# Mutating a minibinder against protein rep

The target is protein rep from Gammaproteobacteria.

Target sequence: VRHCPICQWRFSLRWQAHFYHSLPRVAADYPDARWLFLTLTVRNCPITELGDTLTVMNAAFQRLKDRKEFRGVLGWVRTTEVTRGKDGSAHPHFHTLLMVSPSMLSGDGYVKHARWVELWRDCLRVE

Starting binder sequence: QPFYETILKVTLEILQALQAGNFKEAEKIFEKIKKEYEDEEYNPDVREIFKGLDELIKVYEKRNQ

Folding the sequences together gives this model.
């Protein structure tokens, strides 16, 4: 059974609440954890193509989670923001709060900003 | 500005303050967002999010006693 993108979008607050329910315990259990904020965008699209664009972005995010560079991510919560360009076009953003192991900031798992940009671009370009 | 878009960015600000040891700042940010979105508290998911943030702040504060 295929998931409906609109249904998933409408339930995002419920999923956020589940994350926040766990958050104090996770923070207590992992006192060394660190927090990153990741904003992932695509080029502006016509408003009529927004649904298809969000579907592409969701698929790309699934691929991003499977990359080896994501291994140090202990948990994440994502929200979608859509802003309007001057021409009335849509500019969708994923805003993602990442809970990460310390190695992702200063160790073998470190991923600099430019590398995140590369990874996202690669994940958008399937094949 | 919808709650679900804003709360994530505010959560980062709270966490950054907590990790810097600025507990009063974290509490101020939290009280501000609760006041700004008090009309949304009819939604149990919103209440759960605020409860989680309150408990998170307490975890960091206890760590520094």
């Amino acid at each position: 059974v295929r998931h409906c993108p609109i249904c998933q979008w409408r339930f995002s607050l419920r999923w956020q609440a589940h994350f926040y329910h766990s958050l104090p315990r996770v923070a207590a259990d992992y006192p060394d954890a660190r927090w990153l904020f990741l904003t992932l965008t695509v080029r502006n699209c016509p408003i009529t193509e927004l649904g298809d664009t969000l579907t592409v972005m969701n698929a790309a995010f699934q691929r991003l989670k499977d990359r080896k560079e994501f291994r140090g991510v202990l948990g994440w919560v994502r929200t979608t923001e859509v802003t309007r360009g001057k021409d009335g076009s849509a500019h969708p953003h994923f805003h993602t709060l990442l809970m990460v192991s310390p190695s992702m900031l200063s160790g073998d798992g470190y991923v600099k900003h430019a590398r995140w940009v590369e990874l996202w671009r690669d994940c958008l370009r399937v094949e | 500005q919808p709650f679900y878009e804003t709360i994530l960015k505010v959560t980062l600000e709270i966490l950054q303050a907590l990790q810097a040891g600025n507990f009063k700042e974290a509490e101020k940010i939290f009280e501000k967002i609760k006041k700004e979105y008090e009309d949304e508290e009819y939604n149990p998911d919103v209440r759960e999010i605020f409860k989680g943030l309150d408990e998170l702040i307490k975890v960091y504060e206890k760590r520094n006693q």

All structures and binding effects described here are computed predictions, not experimental measurements.

## Valine 46 to leucine, leucine 53 to phenylalanine, arginine 63 to lysine

What do these three binder mutations do to binding?

Prediction: Nothing notable; binding holds steady. All three lie in the binder's third helix. Phe53 rests on target Tyr20 as leucine did, Leu46 finds no lasting partner, and Lys63 loses arginine's hydrogen bond to the backbone of target Ala27, suggesting that this bond is dispensable. The starting design remains the parent sequence, the best so far and the basis of the next round.

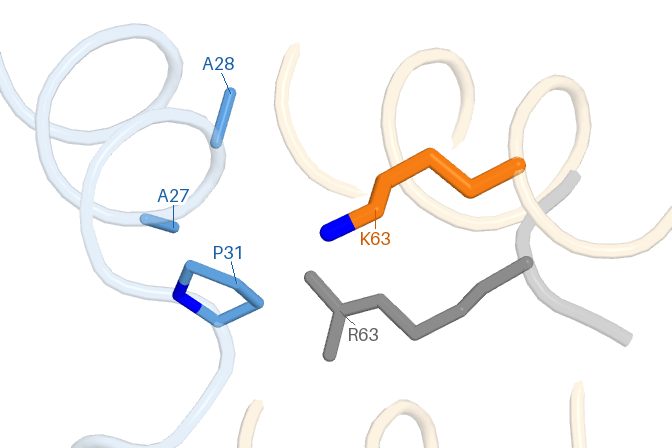
Arginine 63 to lysine, with the old side chain gray, the new one orange and target Ala27, Ala28 and Pro31 blue. Throughout, dashed lines are the polar contacts of just the one model drawn; some don't hold up in repeat predictions, and the text doesn't count them.

## Valine 46 to phenylalanine, valine 59 to phenylalanine

Is binding preserved in this variant?

Prediction: No, it is reduced. Phe46 reaches target Leu13, while Phe59 trades valine's contact with target Pro24 for Ala27. The rings may be too bulky for this helical surface, though either could be responsible. Neither is kept.

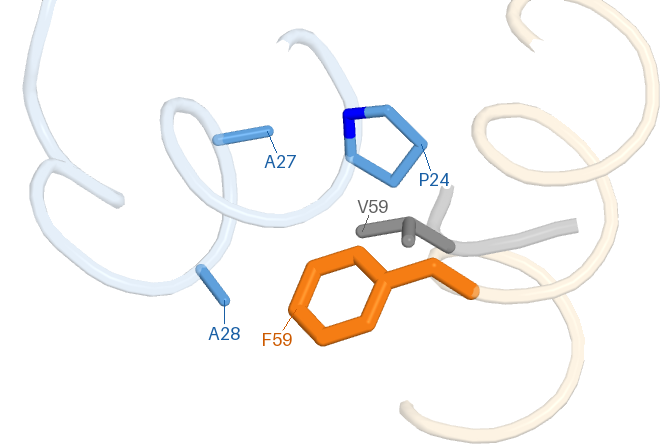
Valine 59 to phenylalanine beside target Pro24, Ala27 and Ala28.

## Lysine 9 to arginine, asparagine 43 to aspartate

Is this pair deleterious to binding?

Prediction: No; it is advantageous. In the binder's first helix, Arg9 stays against target Phe37 and exchanges lysine's salt bridge to Glu81 for a hydrogen bond to Thr39. The loop residue Asp43, formerly a neutral asparagine, forms a salt bridge with target Arg10, as does binder Asp45. This charge pairing may explain the gain, though neither mutation is tested alone. Both enter the parent sequence.

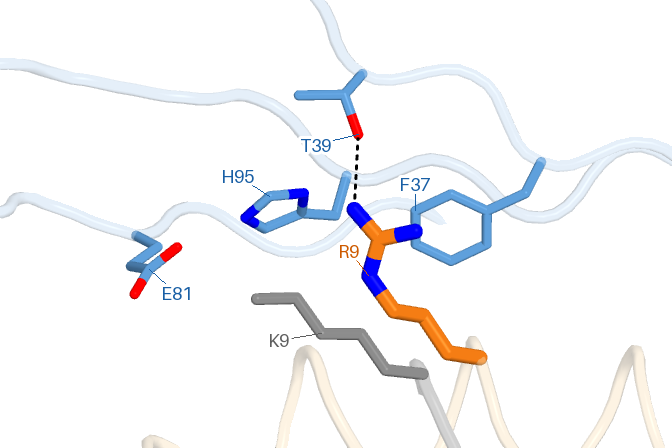
Lysine 9 to arginine beside target Phe37, Thr39, Glu81 and His95.

## Isoleucine 49 to valine, leucine 56 to methionine, arginine 63 to methionine

True or false: these mutations make a weaker binder?

Prediction: False; binding barely shifts. The shorter Val49 keeps target Tyr20 but loses Gln16 and Ala17. Met56 preserves leucine's contact with target Leu23, and Met63 settles against target Pro31. Flexible, nonpolar methionine seems an adequate substitute, but the parent sequence stays unchanged.

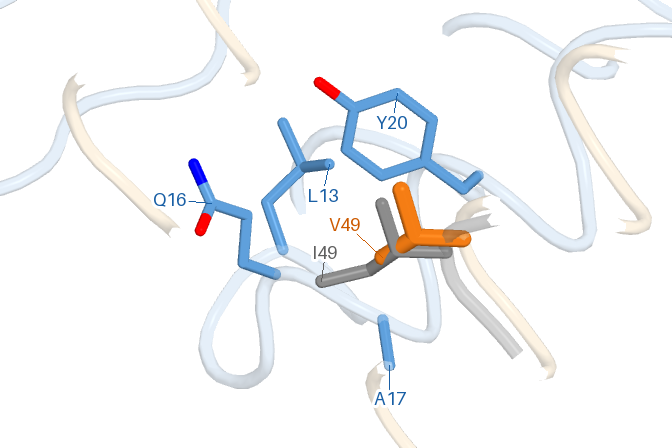
Isoleucine 49 to valine beside target Gln16, Ala17 and Tyr20.

## Glutamate 5 to lysine, glutamate 48 to glutamine, leucine 53 to tryptophan

Does this combination favour or disfavour binding?

Prediction: It disfavours binding. Lys5 removes a negative charge near target Glu81, which ought to help, but loses contact with His95. Gln48 gives up the hydrogen bond to target His21, and Trp53 puts a much larger group against target Tyr20. Any of these costs might outweigh the relief from repulsion. All three mutations are dropped.

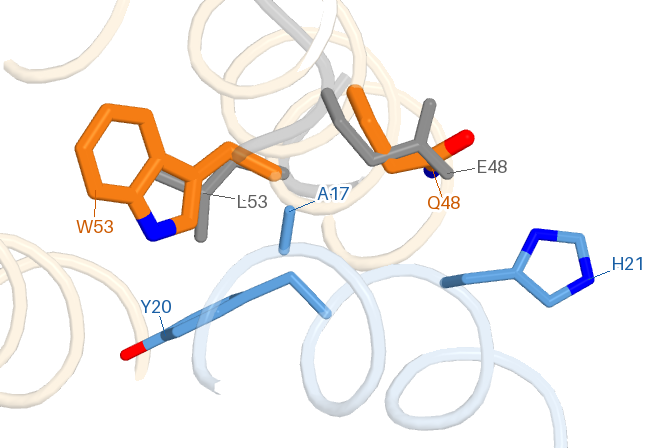
Glutamate 48 to glutamine and leucine 53 to tryptophan beside target Ala17, Tyr20 and His21.

## Leucine 12 to glutamine, glutamine 19 to methionine, glutamate 48 to tyrosine

What does this set do to binding?

Prediction: It weakens binding. Polar Gln12 meets target Phe37 but abandons leucine's nonpolar partners, Trp35 and Leu97. Met19 loses the hydrogen bond to the backbone of target Ala33, and Tyr48 loses the one to target His21. Poorer hydrophobic packing and missing bonds may both contribute, and the parent sequence stands.

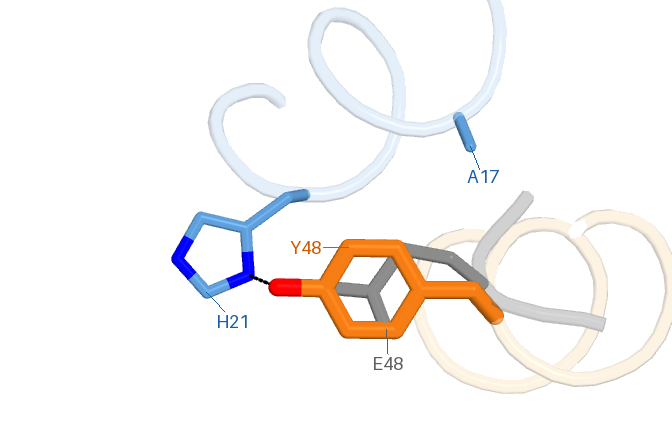
Glutamate 48 to tyrosine beside target Ala17 and His21.

## Leucine 12 to valine, leucine 15 to tyrosine

Is binding preserved after these first-helix mutations?

Prediction: No, it is greatly reduced. Val12 loses target Trp35 and only grazes Leu97. Tyr15 still meets target Trp35 and bonds to the Ala33 backbone, but binder Gln19 loses its own bond there. The pair, which is discarded, seems to sacrifice packing merely to exchange one hydrogen bond for another.

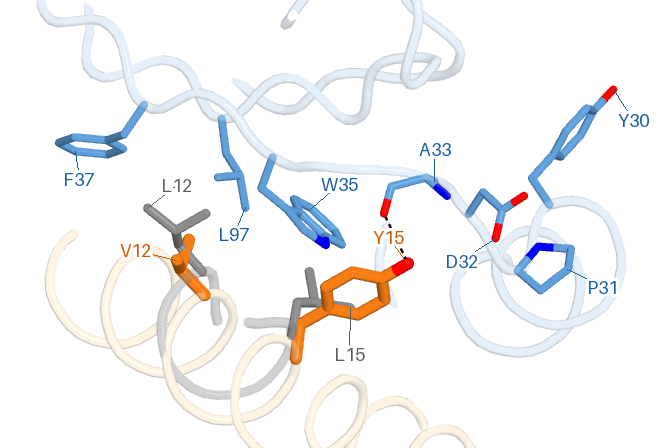
Leucine 12 to valine and leucine 15 to tyrosine beside target Ala33, Trp35, Phe37 and Leu97.

## Threonine 11 to tyrosine, glutamate 48 to tryptophan, isoleucine 49 to threonine

Are these mutations deleterious to binding?

Prediction: Yes, severely. The variant cannot be placed reliably on the target, so its contacts are unknown. In the parent sequence, which is retained, Thr11 hydrogen-bonds to target Tyr20 and Ile49 leans on the same ring. A bulky residue at 11 and a polar one at 49 could disrupt that arrangement.

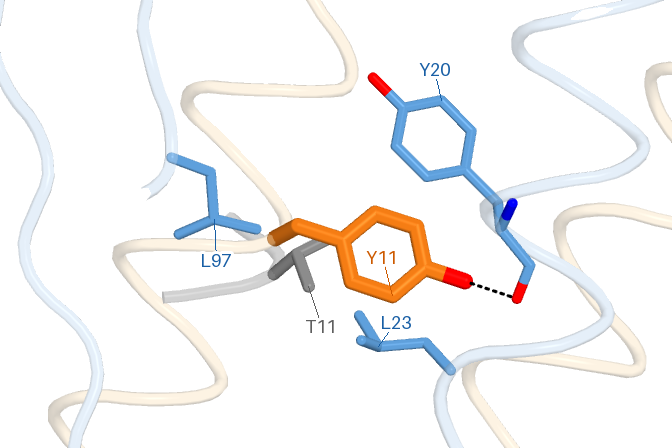
Threonine 11 to tyrosine with target Tyr20, Leu23 and Leu97.

## Proline 2 to asparagine, glutamate 5 to proline, leucine 12 to phenylalanine

True or false: this trio makes a weaker binder?

Prediction: False, it becomes a stronger binder. Phe12 keeps target Trp35 and Leu97 and adds Leu36 and Phe37, covering more of the hydrophobic strands. Pro5 removes the like charge near target Glu81 and nestles against Thr79, Glu81 and His95; proline is often tolerated near a helix's start. Asn2 makes less contact with target Glu81 than proline did. Broader packing and reduced repulsion are both plausible causes, and all three mutations join the parent sequence.

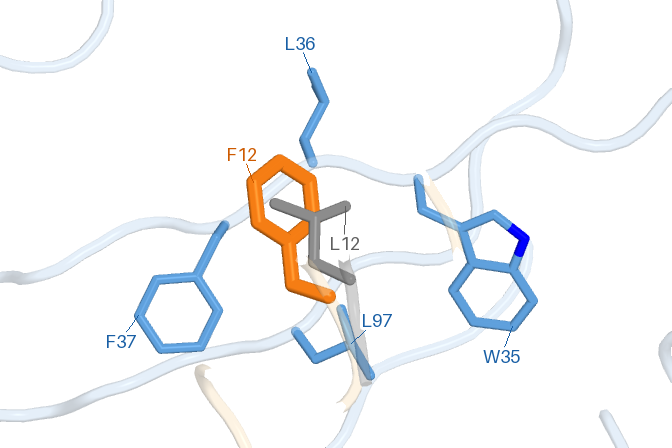
Leucine 12 to phenylalanine beside target Trp35, Leu36, Phe37 and Leu97.

## Leucine 8 to isoleucine, phenylalanine 12 to glutamine, arginine 63 to glutamate

What happens to binding in this round?

Prediction: It weakens sharply. Ile8, branched closer to the backbone than leucine, loses target Val77 and His95. Gln12 retains only target Phe37, and Glu63 loses the bond to target Ala27. Thinner coverage of the hydrophobic strands is a likely cause. Nothing is carried forward.

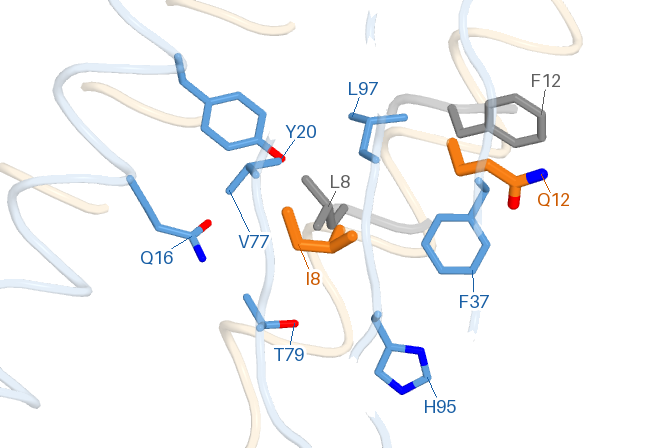
Leucine 8 to isoleucine and phenylalanine 12 to glutamine beside target Phe37, Val77, His95 and Leu97.

## Glutamate 13 to glutamine, asparagine 64 to leucine

Is binding preserved with this pair?

Prediction: Yes, essentially preserved. Neither position holds a steady contact with the target before or after, which probably explains the indifference. The parent sequence is unchanged.

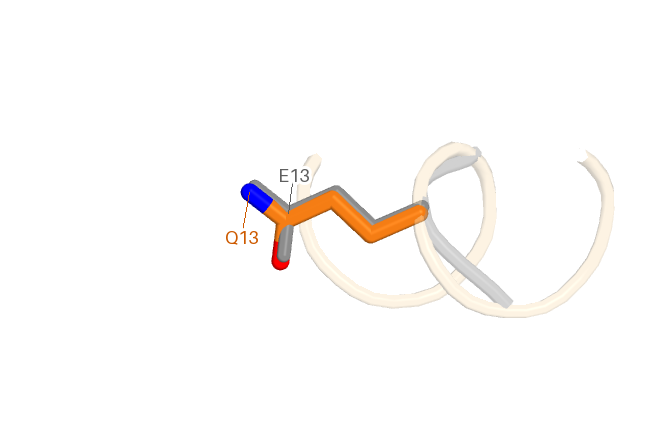
Glutamate 13 to glutamine, with no target residue near enough to show.

## Isoleucine 29 to leucine, tyrosine 60 to phenylalanine

Are these two mutations deleterious to binding?

Prediction: No, together they are neutral. Position 29, in the binder's second helix, has no regular target partner. Tyr60 only brushes target Ala27 and Trp35, and Phe60 just Ala27, so the hydroxyl appears to add little. Neither mutation is adopted.

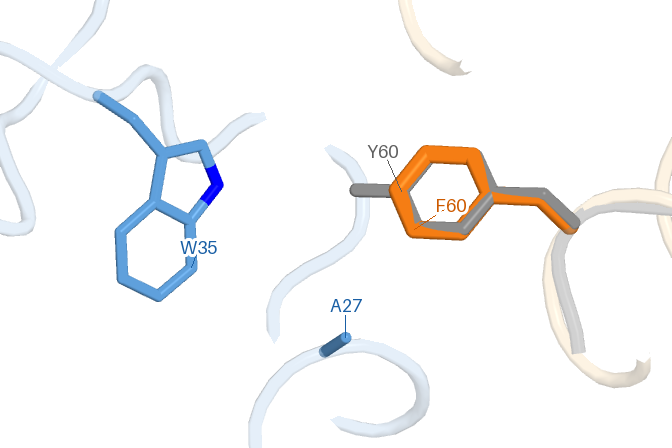
Tyrosine 60 to phenylalanine beside target Ala27 and Trp35.

## Leucine 15 to valine, leucine 56 to tryptophan, arginine 63 to tyrosine

True or false: this variant is a weaker binder?

Prediction: True, it becomes much weaker. Val15 still meets target Trp35, and Trp56 extends beyond target Leu23 to Ala27 and Trp35. Tyr63 loses the bond to target Ala27, a loss tolerated earlier. The contacts alone do not explain the drop, though tryptophan may crowd the interface. The variant is set aside.

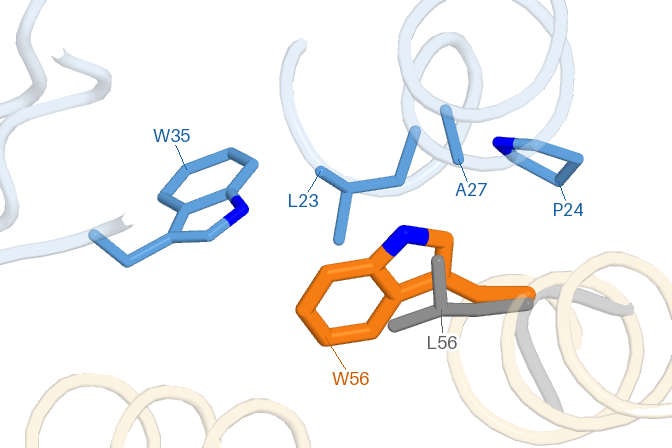
Leucine 56 to tryptophan beside target Leu23, Ala27 and Trp35.

## Tyrosine 4 to arginine, glycine 52 to aspartate

Does this pair favour or disfavour binding?

Prediction: It disfavours binding. Arg4 loses tyrosine's contact with target Gln16. Asp52 presses on target Tyr20 and bonds to the His21 backbone, while binder Glu48 loses its bond to that histidine. Removing the ring or burying a charge where glycine left room could be costly. The parent sequence stays.

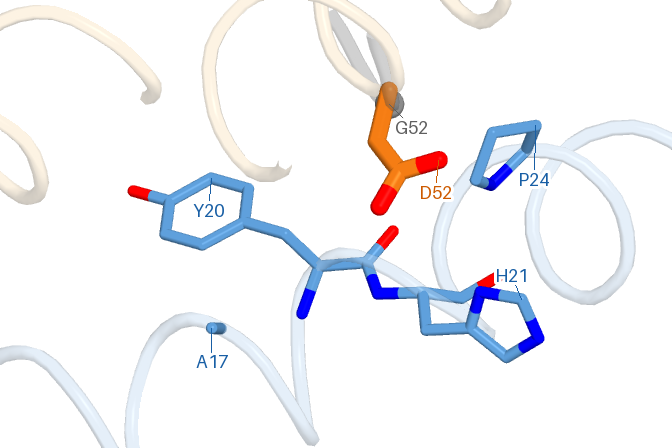
Glycine 52 to aspartate beside target Tyr20, His21 and Pro24.

## Isoleucine 7 to glutamate, glutamate 48 to valine

What do these mutations do to binding?

Prediction: Very little; binding holds steady. Position 7 loses its backbone hydrogen bond to target Tyr20. Val48 cannot bond to target His21 as glutamate did but lies against it and Ala17, so compact nonpolar contact may compensate. The pair is not kept.

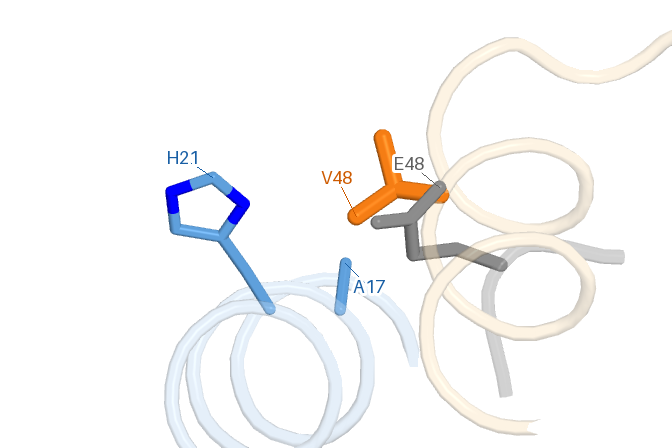
Glutamate 48 to valine beside target Ala17 and His21.

## Leucine 8 to glutamine, leucine 56 to tryptophan, arginine 63 to tyrosine

Is binding preserved in this round?

Prediction: No, it falls steeply, and no trustworthy bound arrangement emerges. In the parent sequence, Leu8 sits among target Phe37, Val77, Thr79, His95 and Leu97, a largely nonpolar site unlikely to suit glutamine. However, the other two mutations also accompanied an earlier large loss, so Gln8 cannot be singled out. All are dropped.

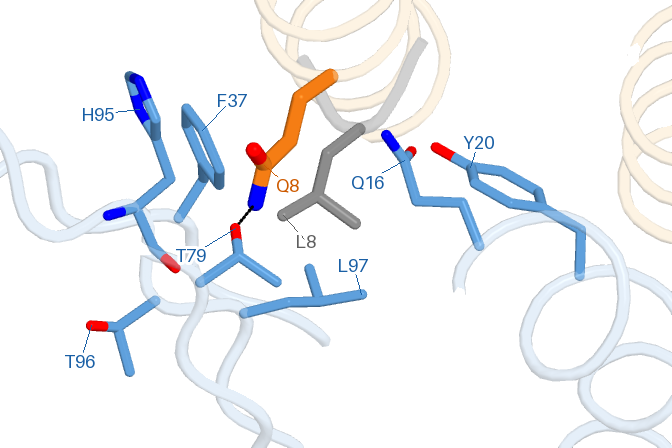
Leucine 8 to glutamine with target Phe37, Thr79, His95 and Leu97.

## Leucine 56 to tryptophan, valine 59 to isoleucine

Is this combination deleterious to binding?

Prediction: Yes, strongly. Trp56 again spreads over target Leu23, Ala27 and Trp35, while Ile59 keeps target Pro24 but loses Ala28. Every variant with Trp56 has fared far worse, suggesting that its added contacts come with a poor fit. The parent sequence is retained.

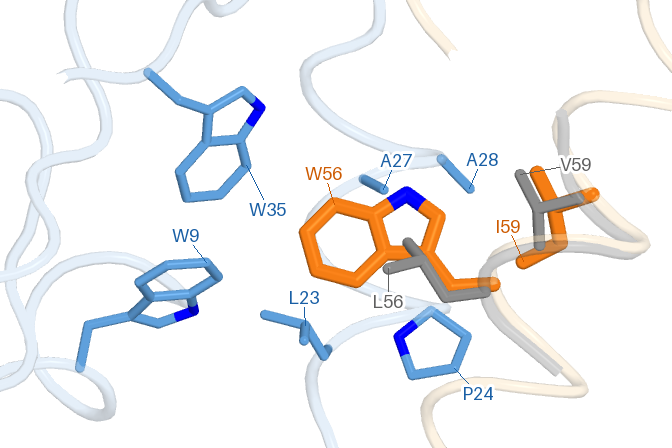
Leucine 56 to tryptophan and valine 59 to isoleucine beside target Leu23, Pro24, Ala27, Ala28 and Trp35.

## Arginine 9 to lysine, leucine 53 to phenylalanine, leucine 56 to phenylalanine

True or false: these mutations weaken binding?

Prediction: True, and by a wide margin. The contacts reveal little: Lys9 keeps target Phe37, Phe53 keeps target Tyr20, and Phe56 adds target Pro24 to Leu23. Because Phe53 was tolerated in the first round, suspicion falls on the ring at 56 or the loss of Arg9. None is adopted.

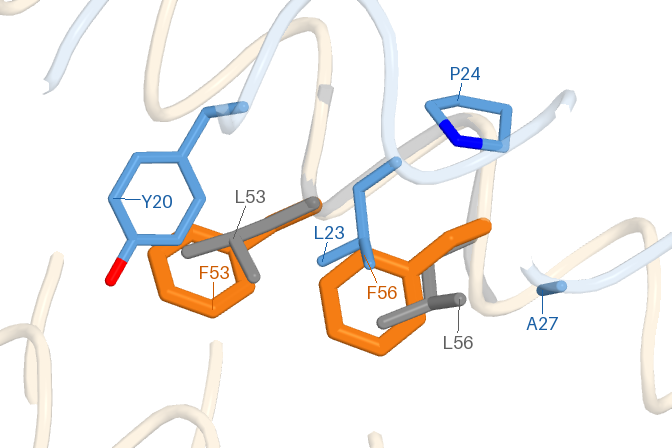
Leucine 53 to phenylalanine and leucine 56 to phenylalanine beside target Tyr20, Leu23 and Pro24.

## Aspartate 45 to threonine, leucine 56 to tyrosine

Do these mutations favour or disfavour binding?

Prediction: They disfavour binding. Thr45 removes a negative charge and loosens contact with target Ala17. Tyr56 touches target Ala27 as well as Leu23, but binder Glu48, Ile49 and Val59 each lose an interaction, as though the ring nudges the third helix out of place. Both mutations are discarded.

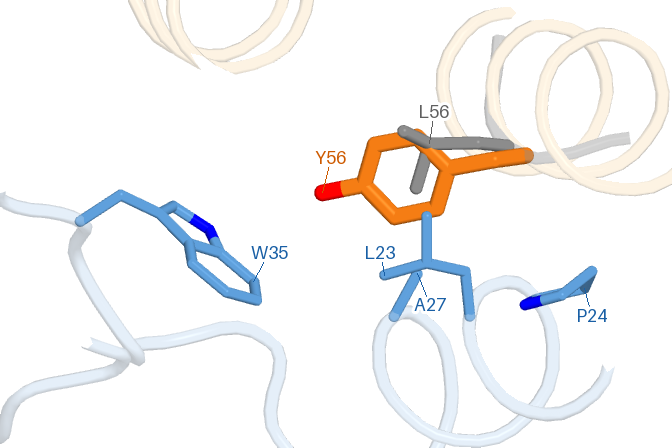
Leucine 56 to tyrosine beside target Leu23, Pro24, Ala27 and Trp35.

## The final design

The best design overall combines proline 2 to asparagine, glutamate 5 to proline, lysine 9 to arginine, leucine 12 to phenylalanine and asparagine 43 to aspartate. It is predicted to bind far better than the start, with a confidently modelled interface.

Final sequence: QNFYPTILRVTFEILQALQAGNFKEAEKIFEKIKKEYEDEEYDPDVREIFKGLDELIKVYEKRNQ

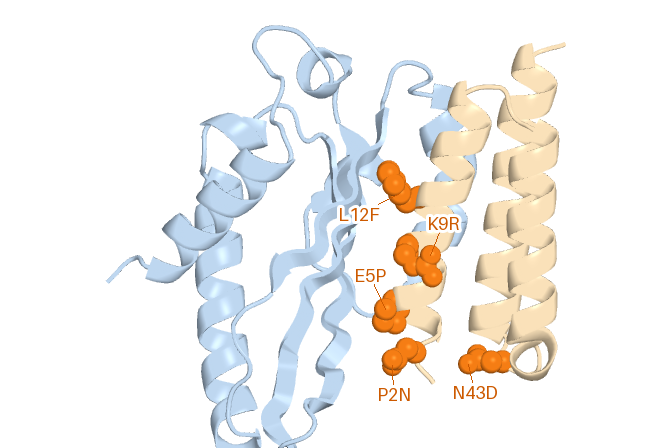
The final complex, with the target pale blue, the binder pale orange and the mutated side chains as orange spheres.

## What this target wants from a binder

The predictions favour a hydrophobic first-helix face against the target's strands, around Trp35, Phe37 and Leu97. Binder Leu8, Phe12 and Leu15 supply it, and variants with glutamine, valine or isoleucine in their place all fare worse. Nearby, the favoured binder has uncharged Pro5 facing target Glu81, Tyr4 and Arg9 providing further packing, and Gln19 donating a hydrogen bond to the target backbone. An acidic residue at binder position 43 may also help.

Against the target's helical surface, the predictions favour small, hydrogen-bonding Thr11 and nonpolar residues at 49 and 53 around target Tyr20, with glycine at 52 and compact valine at 59. Binder position 56, facing target Leu23, suits leucine or methionine, whereas every variant with an aromatic ring there is predicted to bind less well. The hydrogen bonds from binder positions 48 and 63 appear replaceable.

These preferences are inferred from grouped mutations, but they suggest avoiding polar residues at 8 and 12 and bulky rings at 56, even when those rings add contacts.